# Nanobody design against an acyl-ACP desaturase

The target was an acyl-ACP desaturase from Actinomycetes.

Target sequence: MDLLPEETLYRQYMEFFELAERRRRWSVFDDIPWDKWQEQSRDESLAQCAETFLGVEMYLPDYVAEGLNVVRESFGQAWFQVNWGYEESKHALALKEFLLRTGQRTDEQVREFEKRVLSRRWTMPFSTPRRMFVYGAIQEKTTWMSYRQQLNRARDLGDPVMAEICRYIARDEAAHADFYRRTLQACLQEDYEGTLKDIAYVVKEFKMPAYDLLPDYDKRLAVMQVIGIDREVFFRDVLMPTLKKVGVSRRDLVRARGQLRRDGQDQGEDA

Starting nanobody, numbered sequentially along the chain: DVQLVESGGGLVQPGGSLRLSCAASESDISEYALAWYRQGPGEQRELVAVIYISGYTDYADSVKGRFTISRDNAKNMVYLLMSNLRPEDTAVYYCNRILDTPWGQGTQVTVSS

In silico complex, binder last:
Amino acid sequence: MDLLPEETLYRQYMEFFELAERRRRWSVFDDIPWDKWQEQSRDESLAQCAETFLGVEMYLPDYVAEGLNVVRESFGQAWFQVNWGYEESKHALALKEFLLRTGQRTDEQVREFEKRVLSRRWTMPFSTPRRMFVYGAIQEKTTWMSYRQQLNRARDLGDPVMAEICRYIARDEAAHADFYRRTLQACLQEDYEGTLKDIAYVVKEFKMPAYDLLPDYDKRLAVMQVIGIDREVFFRDVLMPTLKKVGVSRRDLVRARGQLRRDGQDQGEDA
Amino acid sequence: DVQLVESGGGLVQPGGSLRLSCAASESDISEYALAWYRQGPGEQRELVAVIYISGYTDYADSVKGRFTISRDNAKNMVYLLMSNLRPEDTAVYYCNRILDTPWGQGTQVTVSS
């Protein structure tokens, strides 16, 4: 009985669907100024960001399959996952096209990268709808900020192509974050303490999707130089603003994390 | 943030009509689906009508055929025309985005003979 009323979830999806269709759709080929890229804009750290985020996006089959299984019982949430999956596939396509069209990666380099990605699998770390909503609210805000940092770098370099790609992607991520935030807010209204415990659990276990599956240390360092979201920045600029917007205080989060540790000790935590 | 202010409530006899208004002062409502909710004494808040950005509308079964939601994007207004009112329609009525906060003060509708 942790699910919200289905008519509410369906109406929330209808709003997302109409806004996406009427206001937010963009074409990878028509809306990106591919012909304006210039060699002076070449930057290996930004190319590493594009490649790394392409790799994260390429696990999309796993994200959608696992996510649909978690929310199978709700057409509102399940259809949101399908629409979300479509939008994320455009993110992957745009990043792949950037690397190829700018000559920063060859077809063979991209194929080799894709083969490596496909040899691995991502598994959903949270198997309840409410924990998935919490994860989504935090994860989408994190990716939003990541693409905003890449946008800033592209503008500093005078790269209009990557700047516009990041602008469109960040706009999509903001819409995804808003959807999850309002779902999370409703969960808090229905069961504040239970939802707070799920928030504490997800925060304790939080990792960006598929990041552990990208083993190249040097690439991660180059990405961090552009994105700059270390643990302190994540807590200050992603997590706490997200929680504040849904009415969860730092004090409540600290309390719930303390309770989670005590419960784990009392129940023989698995590790 | 969207600031939405409800008005137009009042006392009306059974079978009467009333039009509620919802004004946005700081944001463009054409970017949102907007809904009317109501809350009777001791009851949970319930959605009674929604209008999507396309103009498509949906209603709770309890008000179908009696209530009409509409929007005027140029005036930044949403309306609820309530017809054939019944005592059970007595509630505070609120306007908001779907699943969003904060709530306004609402507008009281009282249907009494």

All structures and binding outcomes here were computed, and none was measured in an experiment.

## 1. L99N

Replacing L99 in the binder's CDR3 with asparagine gave a mutant that ranked higher than the starting design and became the baseline. Leucine had rested against the target's T8, Q12, R182 and A186. Asparagine stayed against R182 and A186 and hydrogen-bonded to Q12, suggesting that an amide suited these mostly polar surroundings.

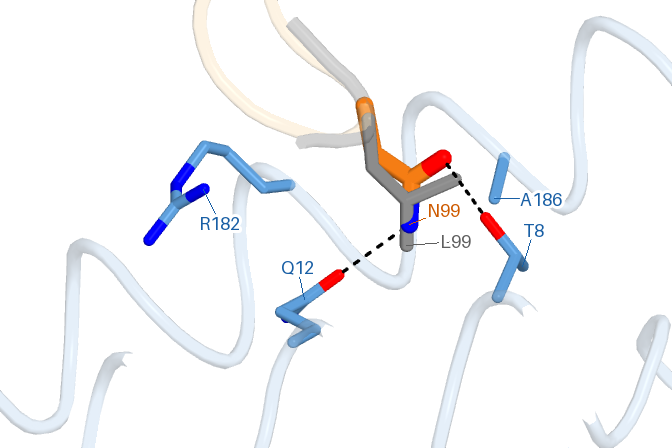
L99N beside target T8, Q12, R182 and A186, with the old side chain gray, the new one orange and target residues blue. Dashes in these pictures mark polar contacts in a single prediction; the text counts only contacts that most of the models share.

## 2. N99L and D100G

Combining N99L with D100G produced a mutant that ranked far below the baseline. Leucine recovered its earlier packing but gave up the hydrogen bond to target Q12. Glycine had no lasting contact, whereas aspartate had formed a salt bridge with target R181 and leaned on R182. Undoing L99N probably explained part of the drop, and glycine may also have loosened the loop.

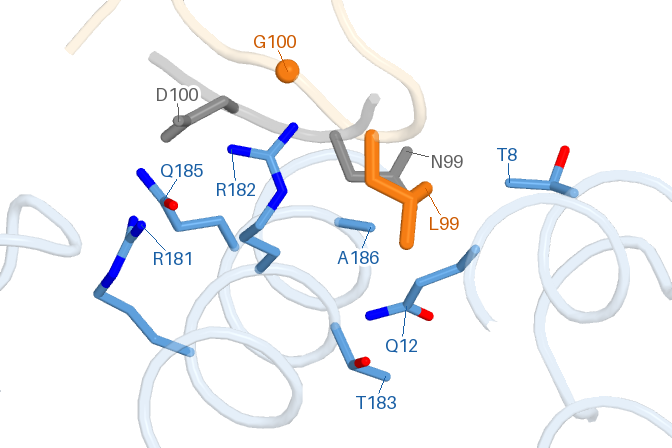
N99L and D100G with target residues including Q12, R181 and R182.

## 3. D100E and T101D

The CDR3 replacements D100E and T101D together weakened predicted binding. E100 kept the salt bridge to target R181 and gained a hydrogen bond to Q185, while position 101 switched its hydrogen bond from Q185 to Q189. Elsewhere, the binder's Y52 and I53 lost some packing. Neither replacement could be blamed individually.

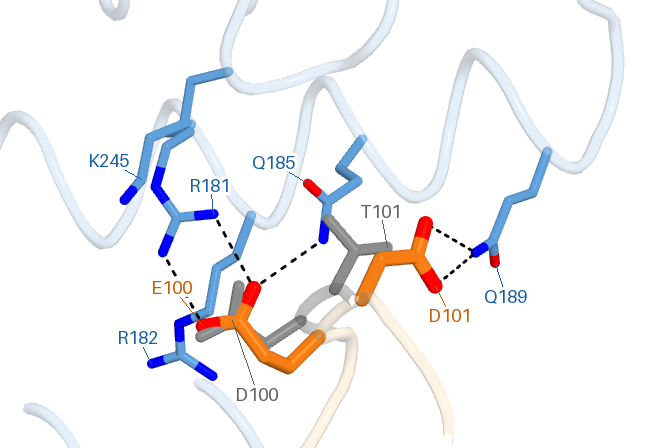
D100E and T101D near target R181, R182, Q185 and Q189.

## 4. S54N

With S54N in CDR2, the design ranked lower. Serine had hydrogen-bonded to target E18 through its backbone and its hydroxyl. Asparagine still bonded to E18, but the backbone bonds from binder positions 53 and 54 disappeared. The longer side chain may have held the loop away from the carboxylate.

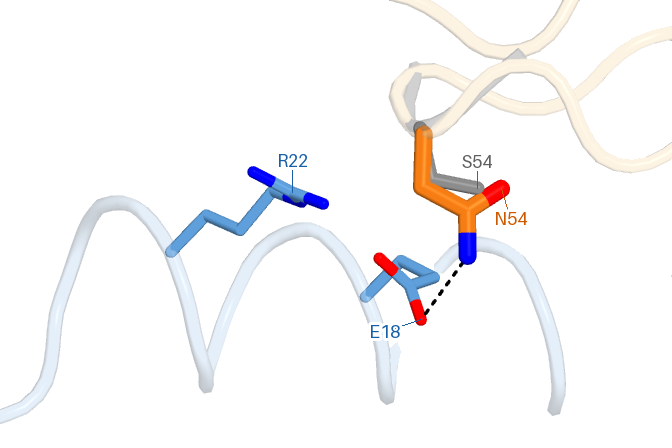
S54N beside target E18 and R22.

## 5. R97T

The CDR3 mutant R97T ranked far lower. Arginine had formed salt bridges with the target's E15 and D178, despite lying near the positive R181 and R182. The mutant could not be placed reliably on the target, so its contacts were unknown. Short, neutral threonine presumably could not replace arginine's reach or charge.

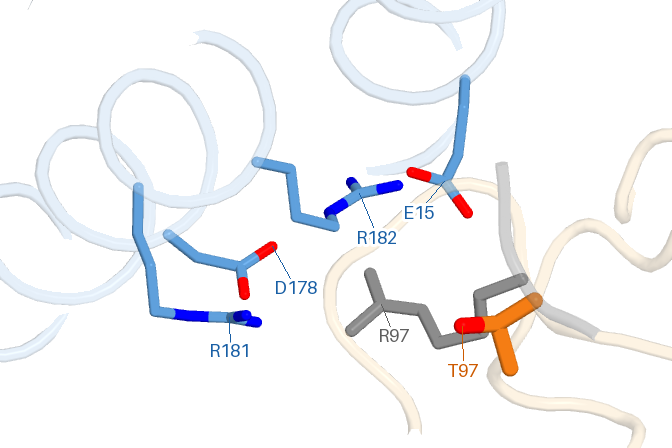
R97T laid onto the earlier design's pose, with target E15, D178, R181 and R182.

## 6. A33Y

A33Y, in CDR1, was predicted to bind much more weakly. Alanine had sat against target E15. Tyrosine kept that contact and added packing and hydrogen bonds with M14 and E18, but the binder's Y52 lost its hold on M14, and I53 lost contacts with target E18 and R23. The ring seemed to gain its contacts by crowding CDR2.

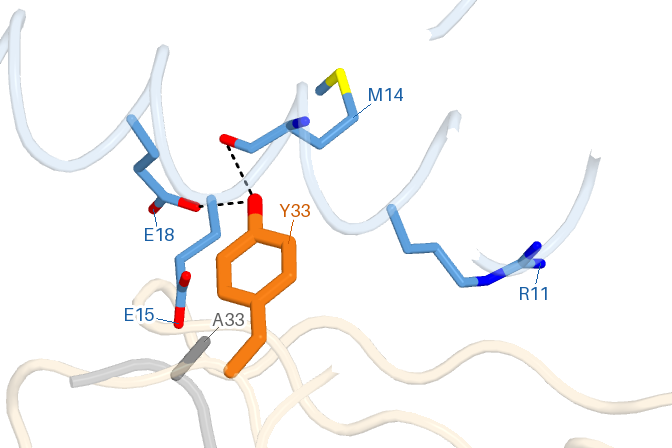
A33Y among target R11, M14, E15 and E18.

## 7. I98R

The replacement I98R in CDR3 sent the design far down the ranking. Isoleucine had nestled against the target's R11 and Q12, with its backbone hydrogen-bonded to R182. No dependable pose emerged for the mutant, though a long, positive side chain beside those arginines was a plausible cause.

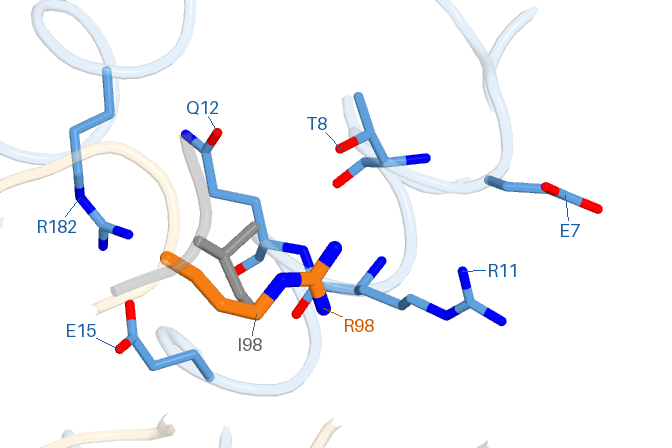
I98R superimposed on the earlier design's pose, with target residues including R11, Q12 and R182.

## 8. S54W and Y59D

Predicted binding was far weaker with S54W and Y59D together in CDR2. In the baseline, S54 had hydrogen-bonded to target E18, and the backbone of Y59 to target R11. The mutant's binding geometry was too uncertain to interpret. Tryptophan's bulk, the added negative charge, or both could have been responsible.

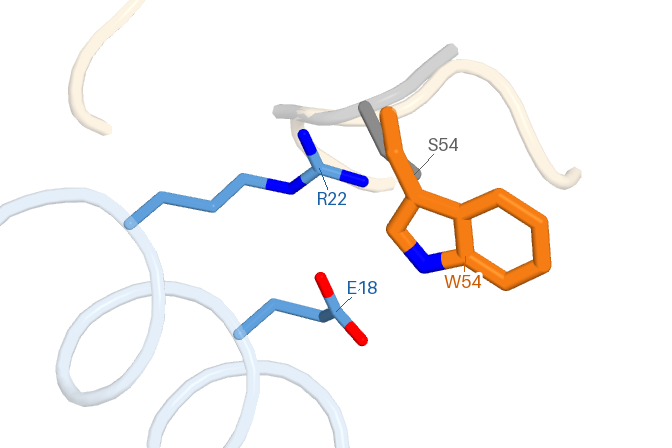
S54W near target E18 and R22.

## 9. D58Y

The CDR2 mutant D58Y was predicted to bind more tightly, and this replacement joined L99N in the baseline. Aspartate's salt bridge with target R11 gave way to tyrosine lying against E7 and R11. The binder's Y56 also gained contact with target M14, although Y59 lost its backbone bond to R11. Broad aromatic packing may have been worth more here than the charge pair.

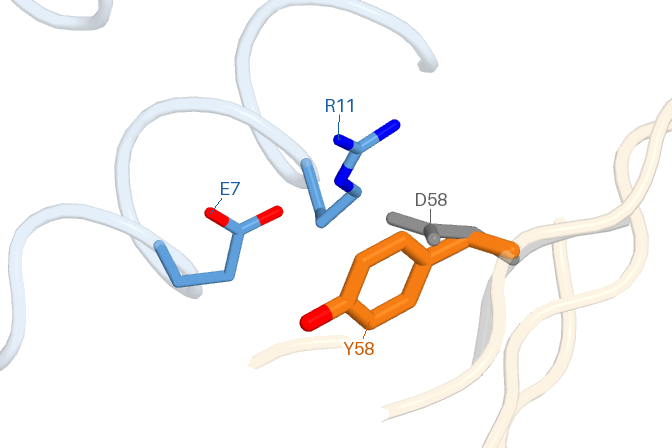
D58Y beside target E7 and R11.

## 10. D100L

D100L left the ranking about the same and was not kept. Leucine lost the salt bridge to target R181 but stayed against R182, while the binder's T101 gained contacts with target Q185 and Q189. Either the salt bridge contributed little or the new contacts made up for it.

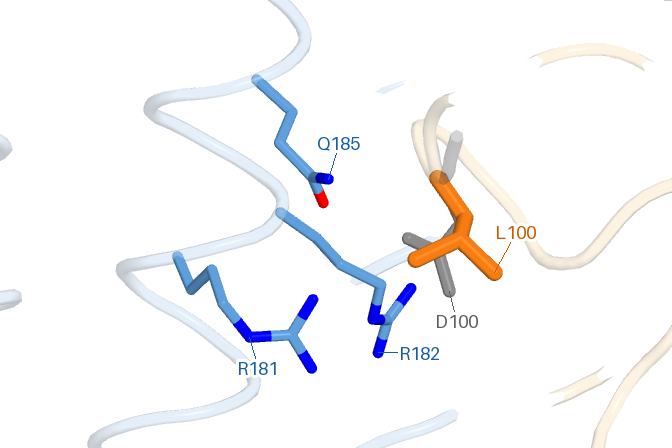
D100L with target R181, R182 and Q185.

## 11. S54N

S54N, now made in the baseline containing Y58, ranked lower. Asparagine hydrogen-bonded to target E18 and touched R22, but the backbone bonds from binder positions 53 and 54 to E18 were again lost. The repeat strengthened the inference that serine let this backbone approach closely.

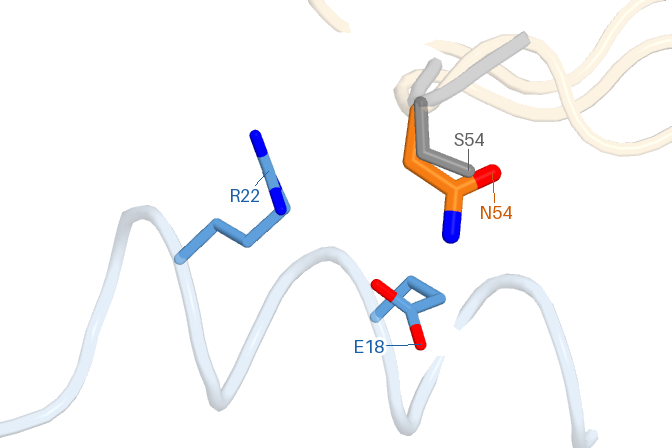
S54N with the target's E18 and R22.

## 12. D100S

The mutant D100S ranked roughly level with the baseline, which stayed in place. Like leucine, serine gave up the salt bridge to target R181 and kept touching R182. The binder's N99 gained a hydrogen bond to target T8, and T101 reached Q189. Position 100 apparently did not require a negative charge.

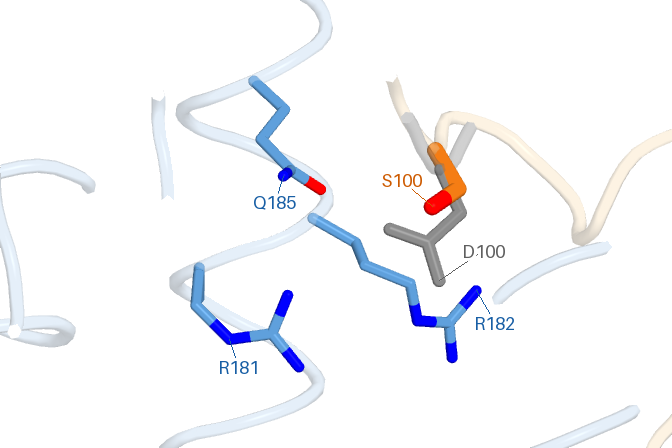
D100S near target R181, R182 and Q185.

## 13. A33M

With A33M, predicted binding became much weaker. Methionine kept alanine's contact with target E15, added a backbone bond to it and extended to M14. The binder's Y52 lost its packing on E15 and exchanged its bond to the backbone of target R11 for one to the side chain. As with tyrosine, a large residue at 33 appeared to disturb Y52.

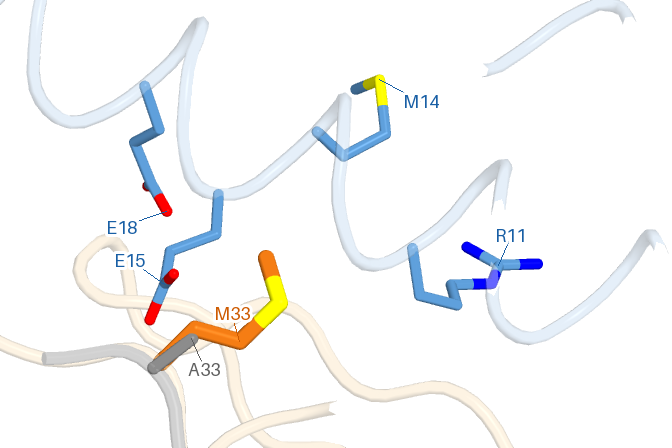
A33M among target R11, M14, E15 and E18.

## 14. S54R

S54R ranked below the baseline. Arginine preserved the backbone hydrogen bond to target E18 but lost the one made by serine's hydroxyl. It lay instead against target R22, where the like charges probably added a penalty.

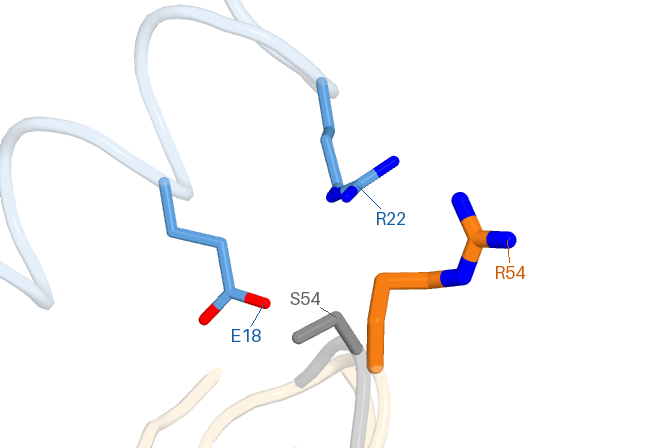
S54R beside target E18 and R22.

## 15. A33V and D100E

The mutant carrying A33V and D100E ranked higher and became the baseline. Valine sat against target E15, as alanine had. Glutamate kept aspartate's contacts with target R181 and R182 and added a hydrogen bond to Q185, though it approached the negative D178. The binder's N99 gained a backbone bond to Q185, and T101 met target Q189. A snugger fit at 33, longer reach at 100, or both might have helped, but neither replacement was tested alone.

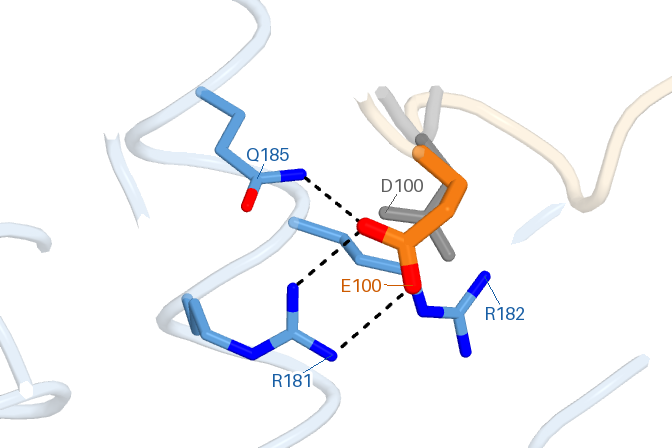
D100E with target R181, R182 and Q185.

## 16. Y52H and I53V

Together, Y52H and I53V in CDR2 ranked far lower. Y52 had covered the target's M14, E15 and E18 and bonded to the backbone of R11. I53 had lain along E18, L19, R22 and R23. The mutant had no trustworthy pose; shrinking both side chains may have removed too much packing, but their effects could not be separated.

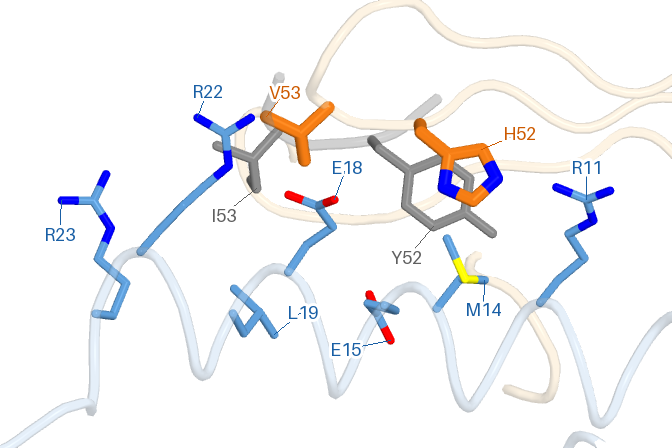
Y52H and I53V with target R11, M14, E15, E18, L19, R22 and R23.

## The final design and what the predictions favored

The best design carried A33V, D58Y, L99N and D100E. It ranked far higher than the start, and its interface was predicted with confidence.

Final sequence: DVQLVESGGGLVQPGGSLRLSCAASESDISEYVLAWYRQGPGEQRELVAVIYISGYTYYADSVKGRFTISRDNAKNMVYLLMSNLRPEDTAVYYCNRINETPWGQGTQVTVSS

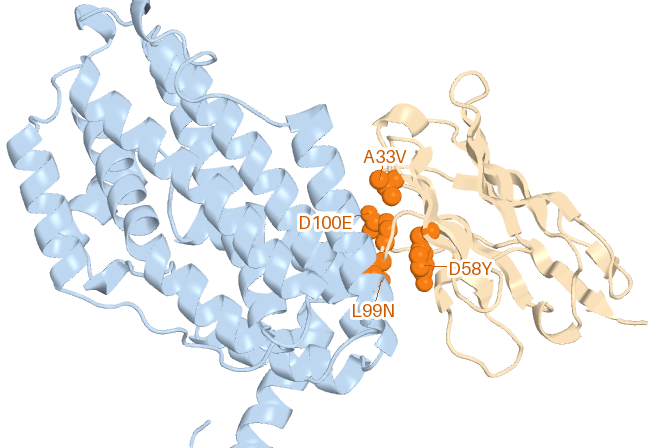
The final complex, with the target pale blue, the binder pale orange and side chains that differ from the start as orange spheres.

On this helical, highly charged site, the predictions favored keeping the binder's Y52 and I53 against the target stretch from M14 to R23, with serine at 54 bonding to E18. In CDR3 they favored arginine at 97 to reach target E15 and D178, and hydrophobic isoleucine at 98 against R11 and Q12. Predicted binding improved with an amide at binder position 99 facing target Q12 and an aromatic ring at 58 against E7 and R11.

Binder position 33 suited a small side chain, alanine or valine. Position 100 was permissive, accepting leucine or serine, while glutamate ranked higher alongside A33V and lower alongside T101D. The predictions argued against bulk at 33, larger residues at 54, threonine at 97, arginine at 98, and shrinking 52 and 53 together.